# Fitting a nanobody to steroid Delta-isomerase

An exposed protein surface that mixes hydrophobic and polar groups poses a chemical problem: a binder must cover the former without stripping water from the latter and leaving them unpaired. This site on steroid Delta-isomerase from Pseudomonadota is such a surface, with methionines, phenylalanines and prolines lying among charged side chains and loop backbone.

Target sequence: MTDHLDHLAIKANIQSVTLASEGNKDAWLALYADDAILQDPVGKSPLEESGNGHAGKPAIEAFWDTVIGPSNIQIHVKKRIPSGDRHCAVLQTAINDMGNGKTTEVDMIATYEVDDNGLIKRMSAYWCFDDLMKQMF

Starting nanobody sequence: EVQLVESGGGLVQPGRSLTLSCAASGFTIDLKVMGWYRQAPGKQRELVAAIYSSVAKEADSVKGRFTISRDNAKNSIYLQMNSLRPEDTALYYCARQPGMFFYGPHAVWGQGTQVTVSS

Folding the sequences together gives this model.
Amino acid sequence: MTDHLDHLAIKANIQSVTLASEGNKDAWLALYADDAILQDPVGKSPLEESGNGHAGKPAIEAFWDTVIGPSNIQIHVKKRIPSGDRHCAVLQTAINDMGNGKTTEVDMIATYEVDDNGLIKRMSAYWCFDDLMKQMF
Amino acid sequence: EVQLVESGGGLVQPGRSLTLSCAASGFTIDLKVMGWYRQAPGKQRELVAAIYSSVAKEADSVKGRFTISRDNAKNSIYLQMNSLRPEDTALYYCARQPGMFFYGPHAVWGQGTQVTVSS
């Protein structure tokens, strides 16, 4: 957990989960490169039906406005594993307030790839929408 | 244009059954979270049931009595309501949810169909 705090991809994950939990849209969006791709979840889902992800800042901003911003998300990171200079994989749990008096708890593996400046080029979160759906009542 | 059209409401005696239908047009329901809501006079609109893919869930207040289902070929969802009670009296709405949220400005709503349960 405490290892590799100077690693650019690890820092990107730390900043991403912190800023999302704080509701800081502008700073969160600034973590992404202009041509970044956000897959959350990876594959086709009600959140992104093509399965190709949210490509570019306008699409990533729309994801914030429809998913992150309306929720009171908290993210608990269990493990961060750096790979090379610009990649990491993390094991984390997202806890959301869904606005109906229920909270949800989704385990995921998320991967980050950053550029030389530490901006996120690709973030891919692996989780199952059906498992979330089972909790939403 | 995106539309949801409910049907199947009416006046029924306690203990009877009704089937509500909702036909969607302007989009396909395949990858959408779809739901049934109801609103009784003087009360807030409440979620009754939701379905996505093969996962169907009903609210605790109607579990065991109501069942949501979908037919992708007909682009429709249904609500089978059994053992109806006077407290089930409400205007029933079909909705397309904006992903993870049951309530919000991006949901698409039908016009509603009235269900009245009385002697």
């Amino acid at each position: 957990m405490t290892d590799h705090l100077d690693h650019l991809a690890i820092k990107a994950n730390i900043q991403s989960v912190t800023l999302a939990s704080e509701g800081n849209k502008d700073a969160w969006l600034a973590l992404y490169a202009d041509d970044a791709i956000l897959q959350d979840p990876v594959g086709k889902s009600p959140l992104e039906e093509s399965g190709n992800g949210h490509a570019g800042k306008p699409a990533i901003e729309a994801f914030w406005d429809t998913v992150i911003g309306p929720s009171n998300i908290q993210i608990h990171v269990k493990k961060r594993i750096p790979s090379g200079d610009r990649h990491c994989a993390v094991l984390q749990t997202a806890i959301n307030d869904m606005g109906n008096g229920k909270t949800t708890e989704v385990d995921m593996i998320a991967t980050y790839e950053v550029d030389d400046n530490g901006l996120i080029k690709r973030m891919s979160a692996y989780w199952c929408f059906d498992d979330l759906m089972k909790q939403m009542f | 244009e995106v539309q949801l059209v409910e049907s199947g409401g009416g006046l029924v005696q306690p203990g009877r059954s009704l089937t509500l239908s909702c036909a969607a047009s302007g989009f396909t329901i395949d990858l959408k979270v779809m739901g049934w809501y109801r609103q009784a006079p003087g009360k807030q609109r409440e979620l009754v049931a939701a379905i996505y893919s093969s996962v169907a869930k009903e609210a605790d207040s109607v579990k065991g009595r109501f069942t949501i289902s979908r037919d992708n070929a007909k682009n429709s969802i249904y609500l089978q309501m059994n053992s109806l009670r006077p407290e089930d009296t409400a205007l029933y709405y079909c909705a397309r949810q904006p992903g993870m949220f049951f309530y919000g400005p991006h949901a698409v709503w039908g016009q509603g169909t009235q269900v009245t349960v009385s002697s």

Every structure, gain, loss and neutral effect described here is a computational estimate, not a measurement. Each variant is made from the best design so far and compared with it, and only an improvement is carried forward. Mutated residues always belong to the binder, whose binding loops are CDR1, CDR2 and CDR3.

## L31->Y + S54->H + F102->V

L31 in CDR1 lies against target K44 and E49, S54 in CDR2 grazes target D130, and F102 in CDR3 contacts target M136. The combination is predicted to disfavor complex formation. Y31 keeps the same partners, H54 has no lasting contact, and V102 adds target M98. These contacts do not reveal which mutation is costly.

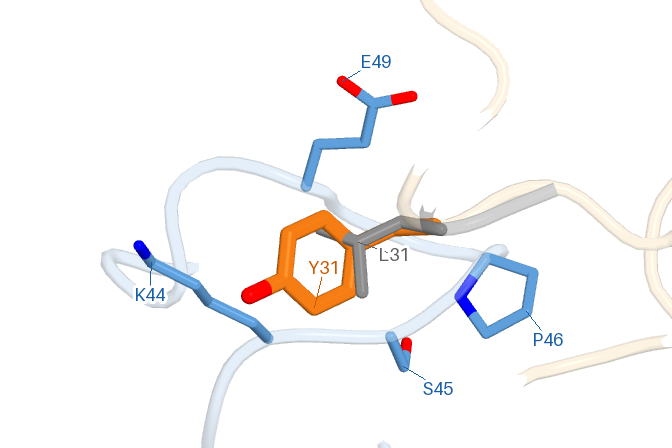
L31->Y beside target K44, P46 and E49, with the old side chain gray, the new one orange and target residues blue. These views use one predicted model apiece and draw its polar contacts as dashes; the text follows the consensus of the predictions, so the two can differ.

## I51->F + G99->F + F101->L

I51 in CDR2 brushes target M133. In CDR3, G99 skims target P46, L47 and F129, while F101 rests on target V67, P70, S71 and M98. As a result of these mutations, much predicted affinity is lost. The binder cannot be placed reliably. Added bulk or removal of the ring at 101 could be responsible.

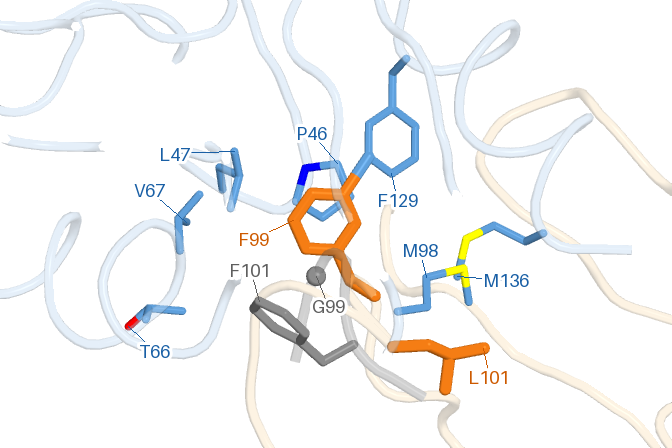
F101->L and G99->F near target P46, L47, V67, M98 and F129.

## Y52->G

Y52 in CDR2 covers target P46, F129 and M133. With glycine, modelled binding deteriorates. G52 only grazes target M133, and binder M100 loses target F129. A new hydrogen bond from binder S54 to target D130 apparently cannot repay the lost hydrophobic burial.

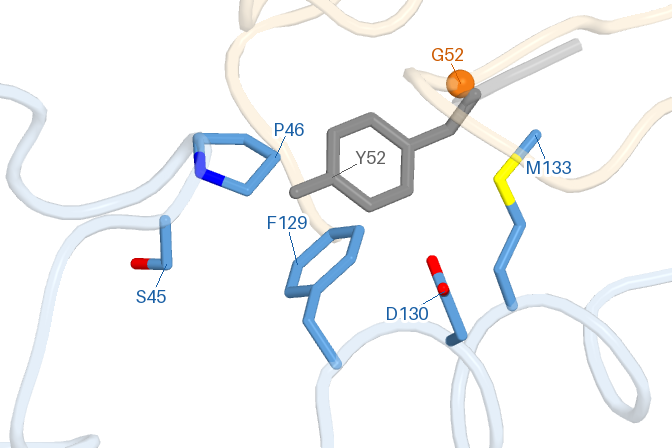
Y52->G near target P46, F129, D130 and M133.

## V33->L

V33 in CDR1 also meets target P46, F129 and M133. Leucine is expected to disfavor complex formation. Of those partners, L33 retains only F129, suggesting that the longer side chain fits less well despite its similar chemistry.

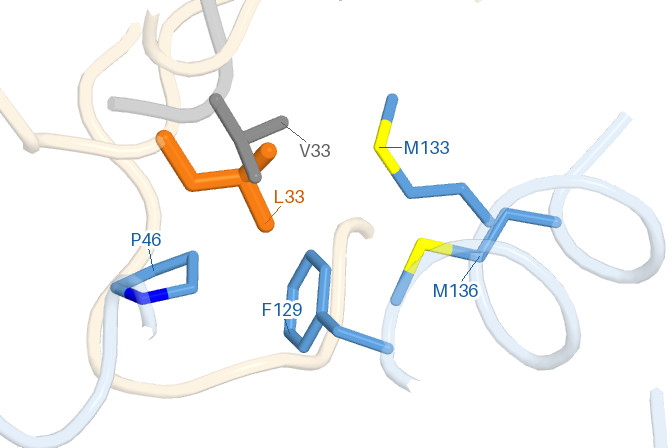
V33->L near target P46, F129 and M133.

## G99->S + M100->L + F102->Y

In CDR3, G99 skims target P46, L47 and F129, M100 contacts target V67, M98, F129 and L132, and F102 meets target M136. These mutations cost predicted affinity. S99 grazes target L47 and T66, L100 lies against target F129, M133 and M136, and Y102 moves to target P70. Binder Y103 loses target N100. The loop seems to settle less favorably, though no single cause is isolated.

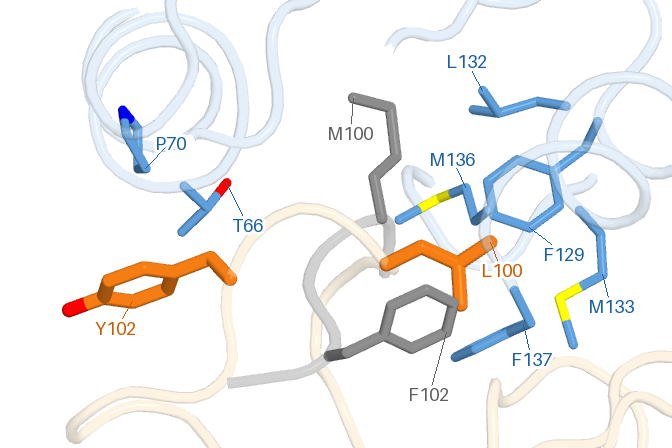
M100->L and F102->Y near target P70, F129, M133 and M136.

## Y52->L

The ring of Y52 lies across target P46, F129 and M133. With leucine, computed binding deteriorates sharply. No dependable bound structure emerges, which suggests that hydrophobicity alone cannot replace tyrosine's shape.

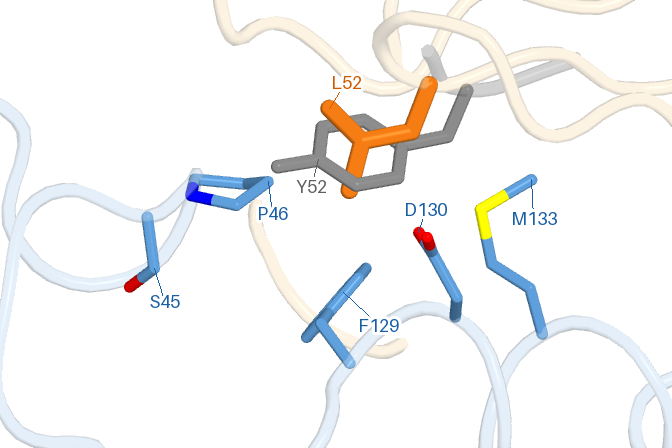
Y52->L near target P46, F129 and M133.

## F101->Y

F101 sits among target V67, P70, S71 and M98. The model indicates that F101->Y favors complex formation, and this becomes the best design so far. Y101 keeps those partners and hydrogen-bonds to the backbone of target V67. Elsewhere, binder Y52 gains target D130 and binder F102 gains target F137. The hydroxyl probably adds a polar anchor without sacrificing ring packing.

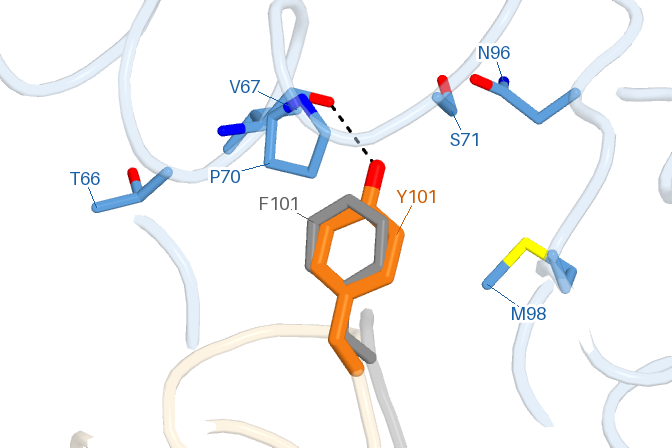
F101->Y near target V67, P70, S71 and M98.

## K57->V

In the design carrying Y101, K57 in CDR2 contacts target K134 and F137 and hydrogen-bonds to the K134 backbone. With valine, predicted affinity is neither appreciably gained nor lost, so lysine stays. V57 keeps only target F137, which gains binder A59 but loses binder A50 and F102. The hydrogen bond appears dispensable.

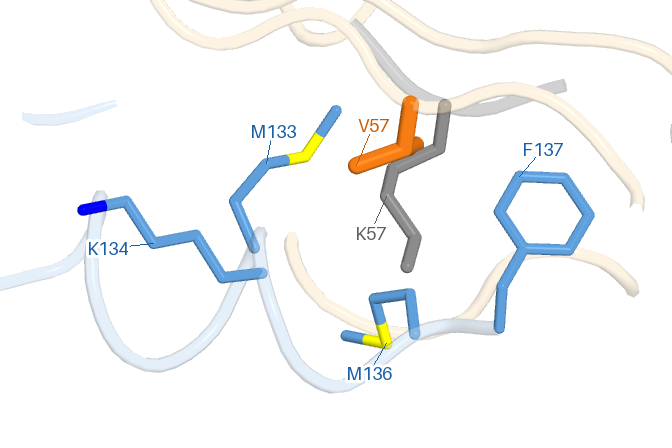
K57->V near target K134 and F137.

## A50->D

A50 in CDR2 sits against target F137. With aspartate, modelled binding deteriorates severely. The binder has no reliable placement, plausibly because burying a carboxylate against a phenyl ring removes its water without supplying a polar partner.

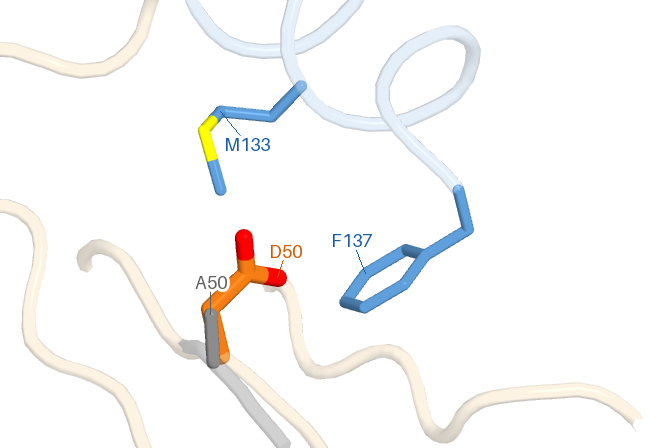
A50->D near target M133 and F137.

## V33->L + Y101->M + F102->Y

V33 contacts target P46, F129 and M133, Y101 engages target V67, P70, S71 and M98, and F102 meets target M136 and F137. Together, the mutations are predicted to disfavor complex formation.

Here L33 keeps its partners and adds target M136, while Y102 hydrogen-bonds to the backbone of target M136 and F137. However, M101 retains only target P70, and binder Y52 loses target M133. Losing the Y101 anchor may outweigh the gains, although V33->L is also unfavorable alone.

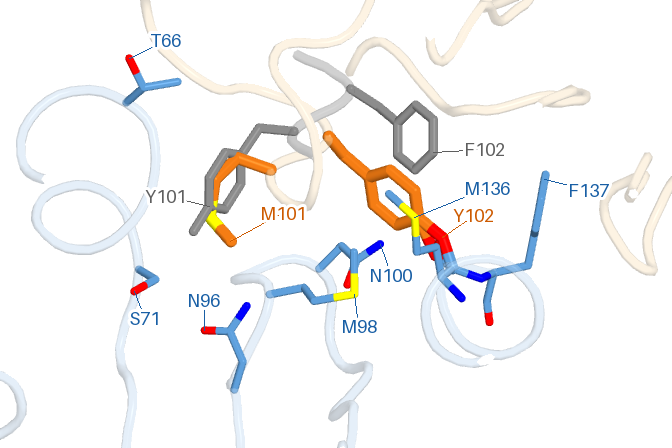
Y101->M and F102->Y near target S71, M98, N100, M136 and F137.

## E58->Y

E58 in CDR2 makes only glancing contact with target F137. As a result of E58->Y, computed affinity is lost. Y58 is just as peripheral, so the contacts leave this result unexplained.

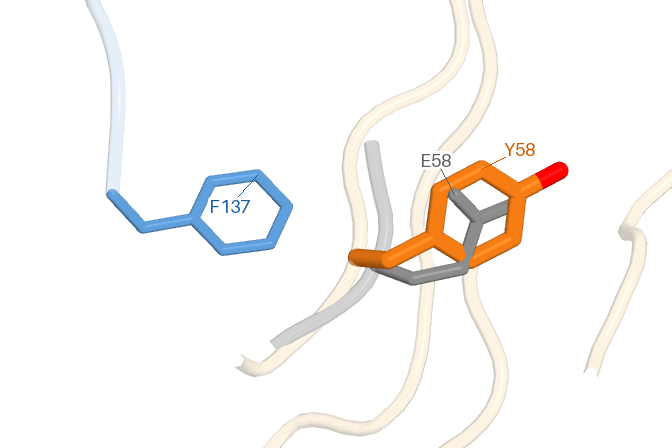
E58->Y near target F137.

## Y52->V

Y52 now contacts target P46, F129, D130 and M133. With valine, predicted binding falls far below that of the best design so far. V52 keeps all but D130, yet binder L31, K32 and V33 lose packing against target K44, E49 and P46, respectively. The ring may therefore help seat CDR1. Why glycine costs less than valine or leucine remains unclear.

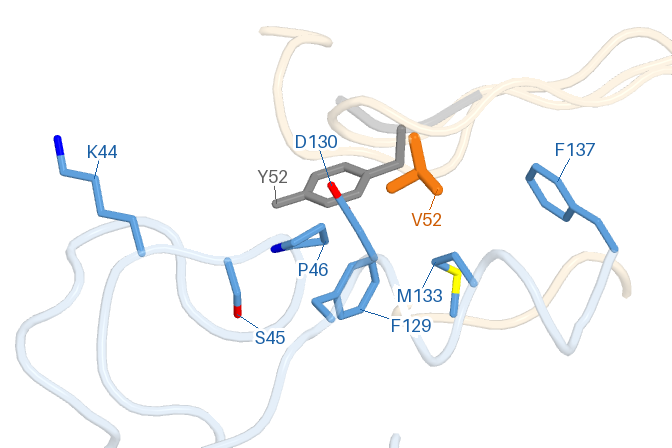
Y52->V near target K44, P46, F129, D130 and M133.

## M100->V

M100 in this design reaches target M98, F129 and L132. Valine is expected to disfavor complex formation. V100 touches only target L132, probably because a short, branched side chain cannot span the surface that flexible methionine covers.

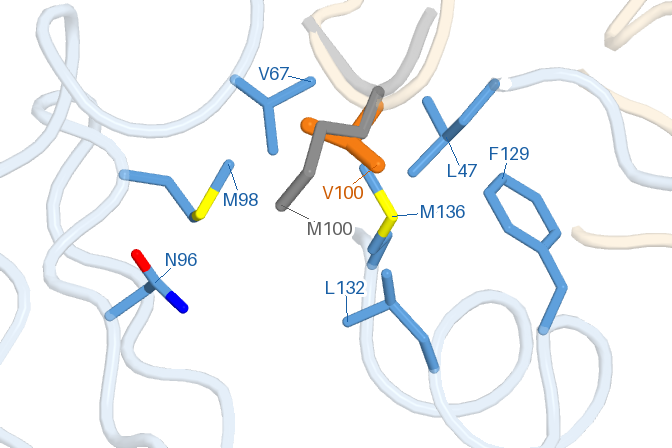
M100->V near target M98, F129 and L132.

## K32->H + S53->R + F102->L

K32 in CDR1 forms a salt bridge with target E49, S53 in CDR2 brushes target D130, and F102 contacts target M136 and F137. These mutations lower predicted affinity. H32 trades the salt bridge for a hydrogen bond, R53 forms a salt bridge with target D130, and L102 keeps only target F137. Binder V55 loses target D130. The new ion pair may not repay these losses, but the effects cannot be separated.

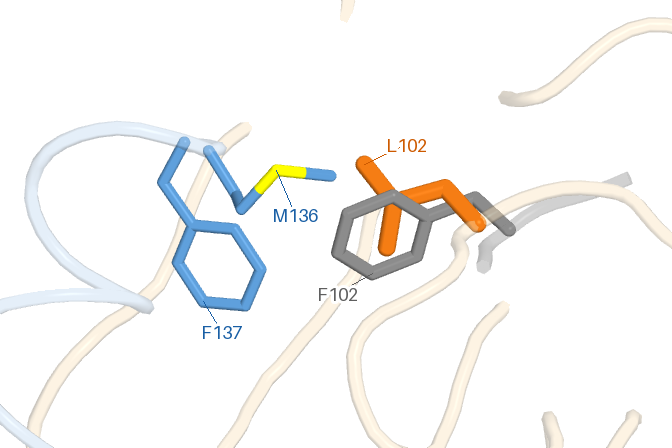
F102->L near target M136 and F137.

## A50->D + I51->M + K57->P

A50 contacts target F137, I51 grazes target M133, and K57 engages target K134 and F137. With this combination, modelled binding deteriorates greatly, and no trustworthy complex results. A50->D is similarly damaging alone and could suffice as the cause, though proline may also strain CDR2.

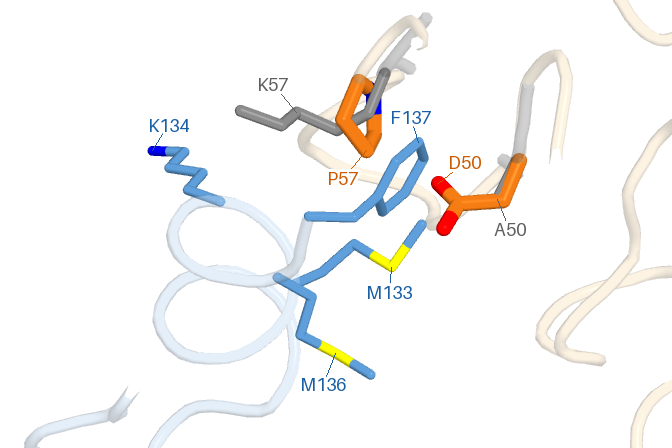
K57->P and A50->D, laid onto the earlier design's pose, near target M133, K134 and F137.

## S53->N + K57->Q + F102->L

S53 lies at the edge of target D130, K57 contacts target F137 and bonds to the backbone of target K134, and F102 meets target M136 and F137. The combination is predicted to favor complex formation, and it joins Y101 in the best design so far.

N53 hydrogen-bonds to target D130, Q57 preserves lysine's contacts, L102 keeps target M136, and binder A59 gains target F137. The new bond may help, as may removing a positive charge near target K134, but no mutation can be credited separately.

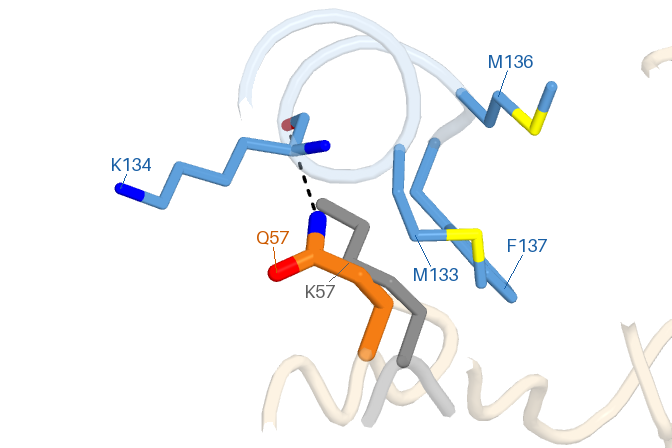
K57->Q near target K134 and F137.

## Y103->Q

Y103 in CDR3 leans on target N100. As a result of Y103->Q, computed affinity is essentially unchanged, and tyrosine stays. Q103 has no persistent target partner, so the original contact probably contributes little.

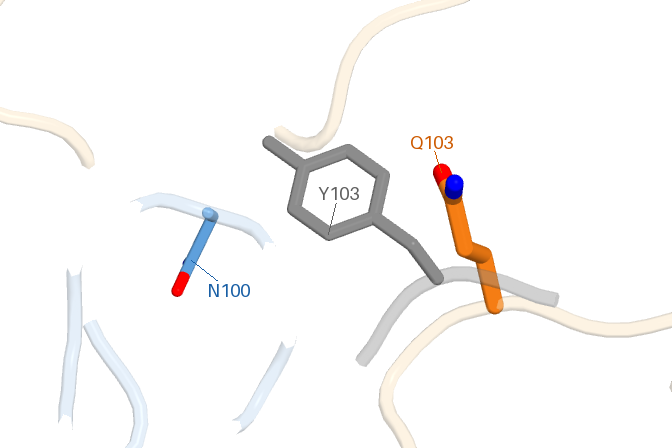
Y103->Q near target N100.

## L102->V

L102 contacts target M136. With valine, predicted binding improves over the best design so far, and the mutation is kept. V102 lies against target M98 and N100, and its backbone hydrogen-bonds to that of M98. Binder L47 and Q57 pick up target M136, while Q57 loses its bond to target K134. The smaller side chain may let CDR3 approach the target loop closely enough to pair backbones.

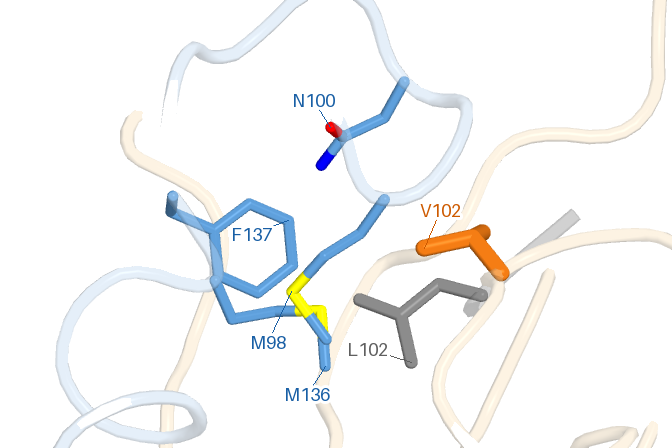
L102->V near target M98, N100 and M136.

## What this target wants from a binder

The best design overall carries S53->N + K57->Q + F101->Y + F102->V. It is predicted to bind far better than the start, with a confidently modelled interface.

Final nanobody sequence: EVQLVESGGGLVQPGRSLTLSCAASGFTIDLKVMGWYRQAPGKQRELVAAIYNSVAQEADSVKGRFTISRDNAKNSIYLQMNSLRPEDTALYYCARQPGMYVYGPHAVWGQGTQVTVSS

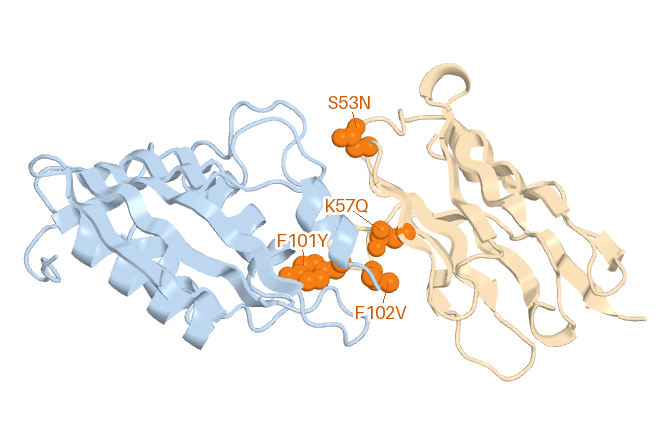
The final complex, with the target pale blue, the binder pale orange and side chains that differ from the start as orange spheres.

The predictions favor a closely fitted hydrophobic center. Compact valine at binder position 33 and tyrosine at 52 cover target P46, F129 and M133, while flexible methionine at 100 reaches target F129 and L132. Binder framework residue L47, with A50 and A59, provides a nonpolar surface for target M136 and F137.

Around that center, they favor well-placed polar groups. The clearest cases are binder Y101, which bonds to the target V67 backbone and, in the final model, to target N96, and binder V102, whose backbone pairs with target M98. Valine outperforms leucine there, although it also appears in an unfavorable combination. Binder K32 opposite target E49 and the amides N53 and Q57 are supported only by combined mutations. Binder positions 57 and 103 tolerate some change.

The predictions argue against aspartate at binder position 50, removing the ring at 52, leucine at 33, valine at 100 and tyrosine at 58. An added hydrogen bond or salt bridge appears to pay only when the surrounding packing survives.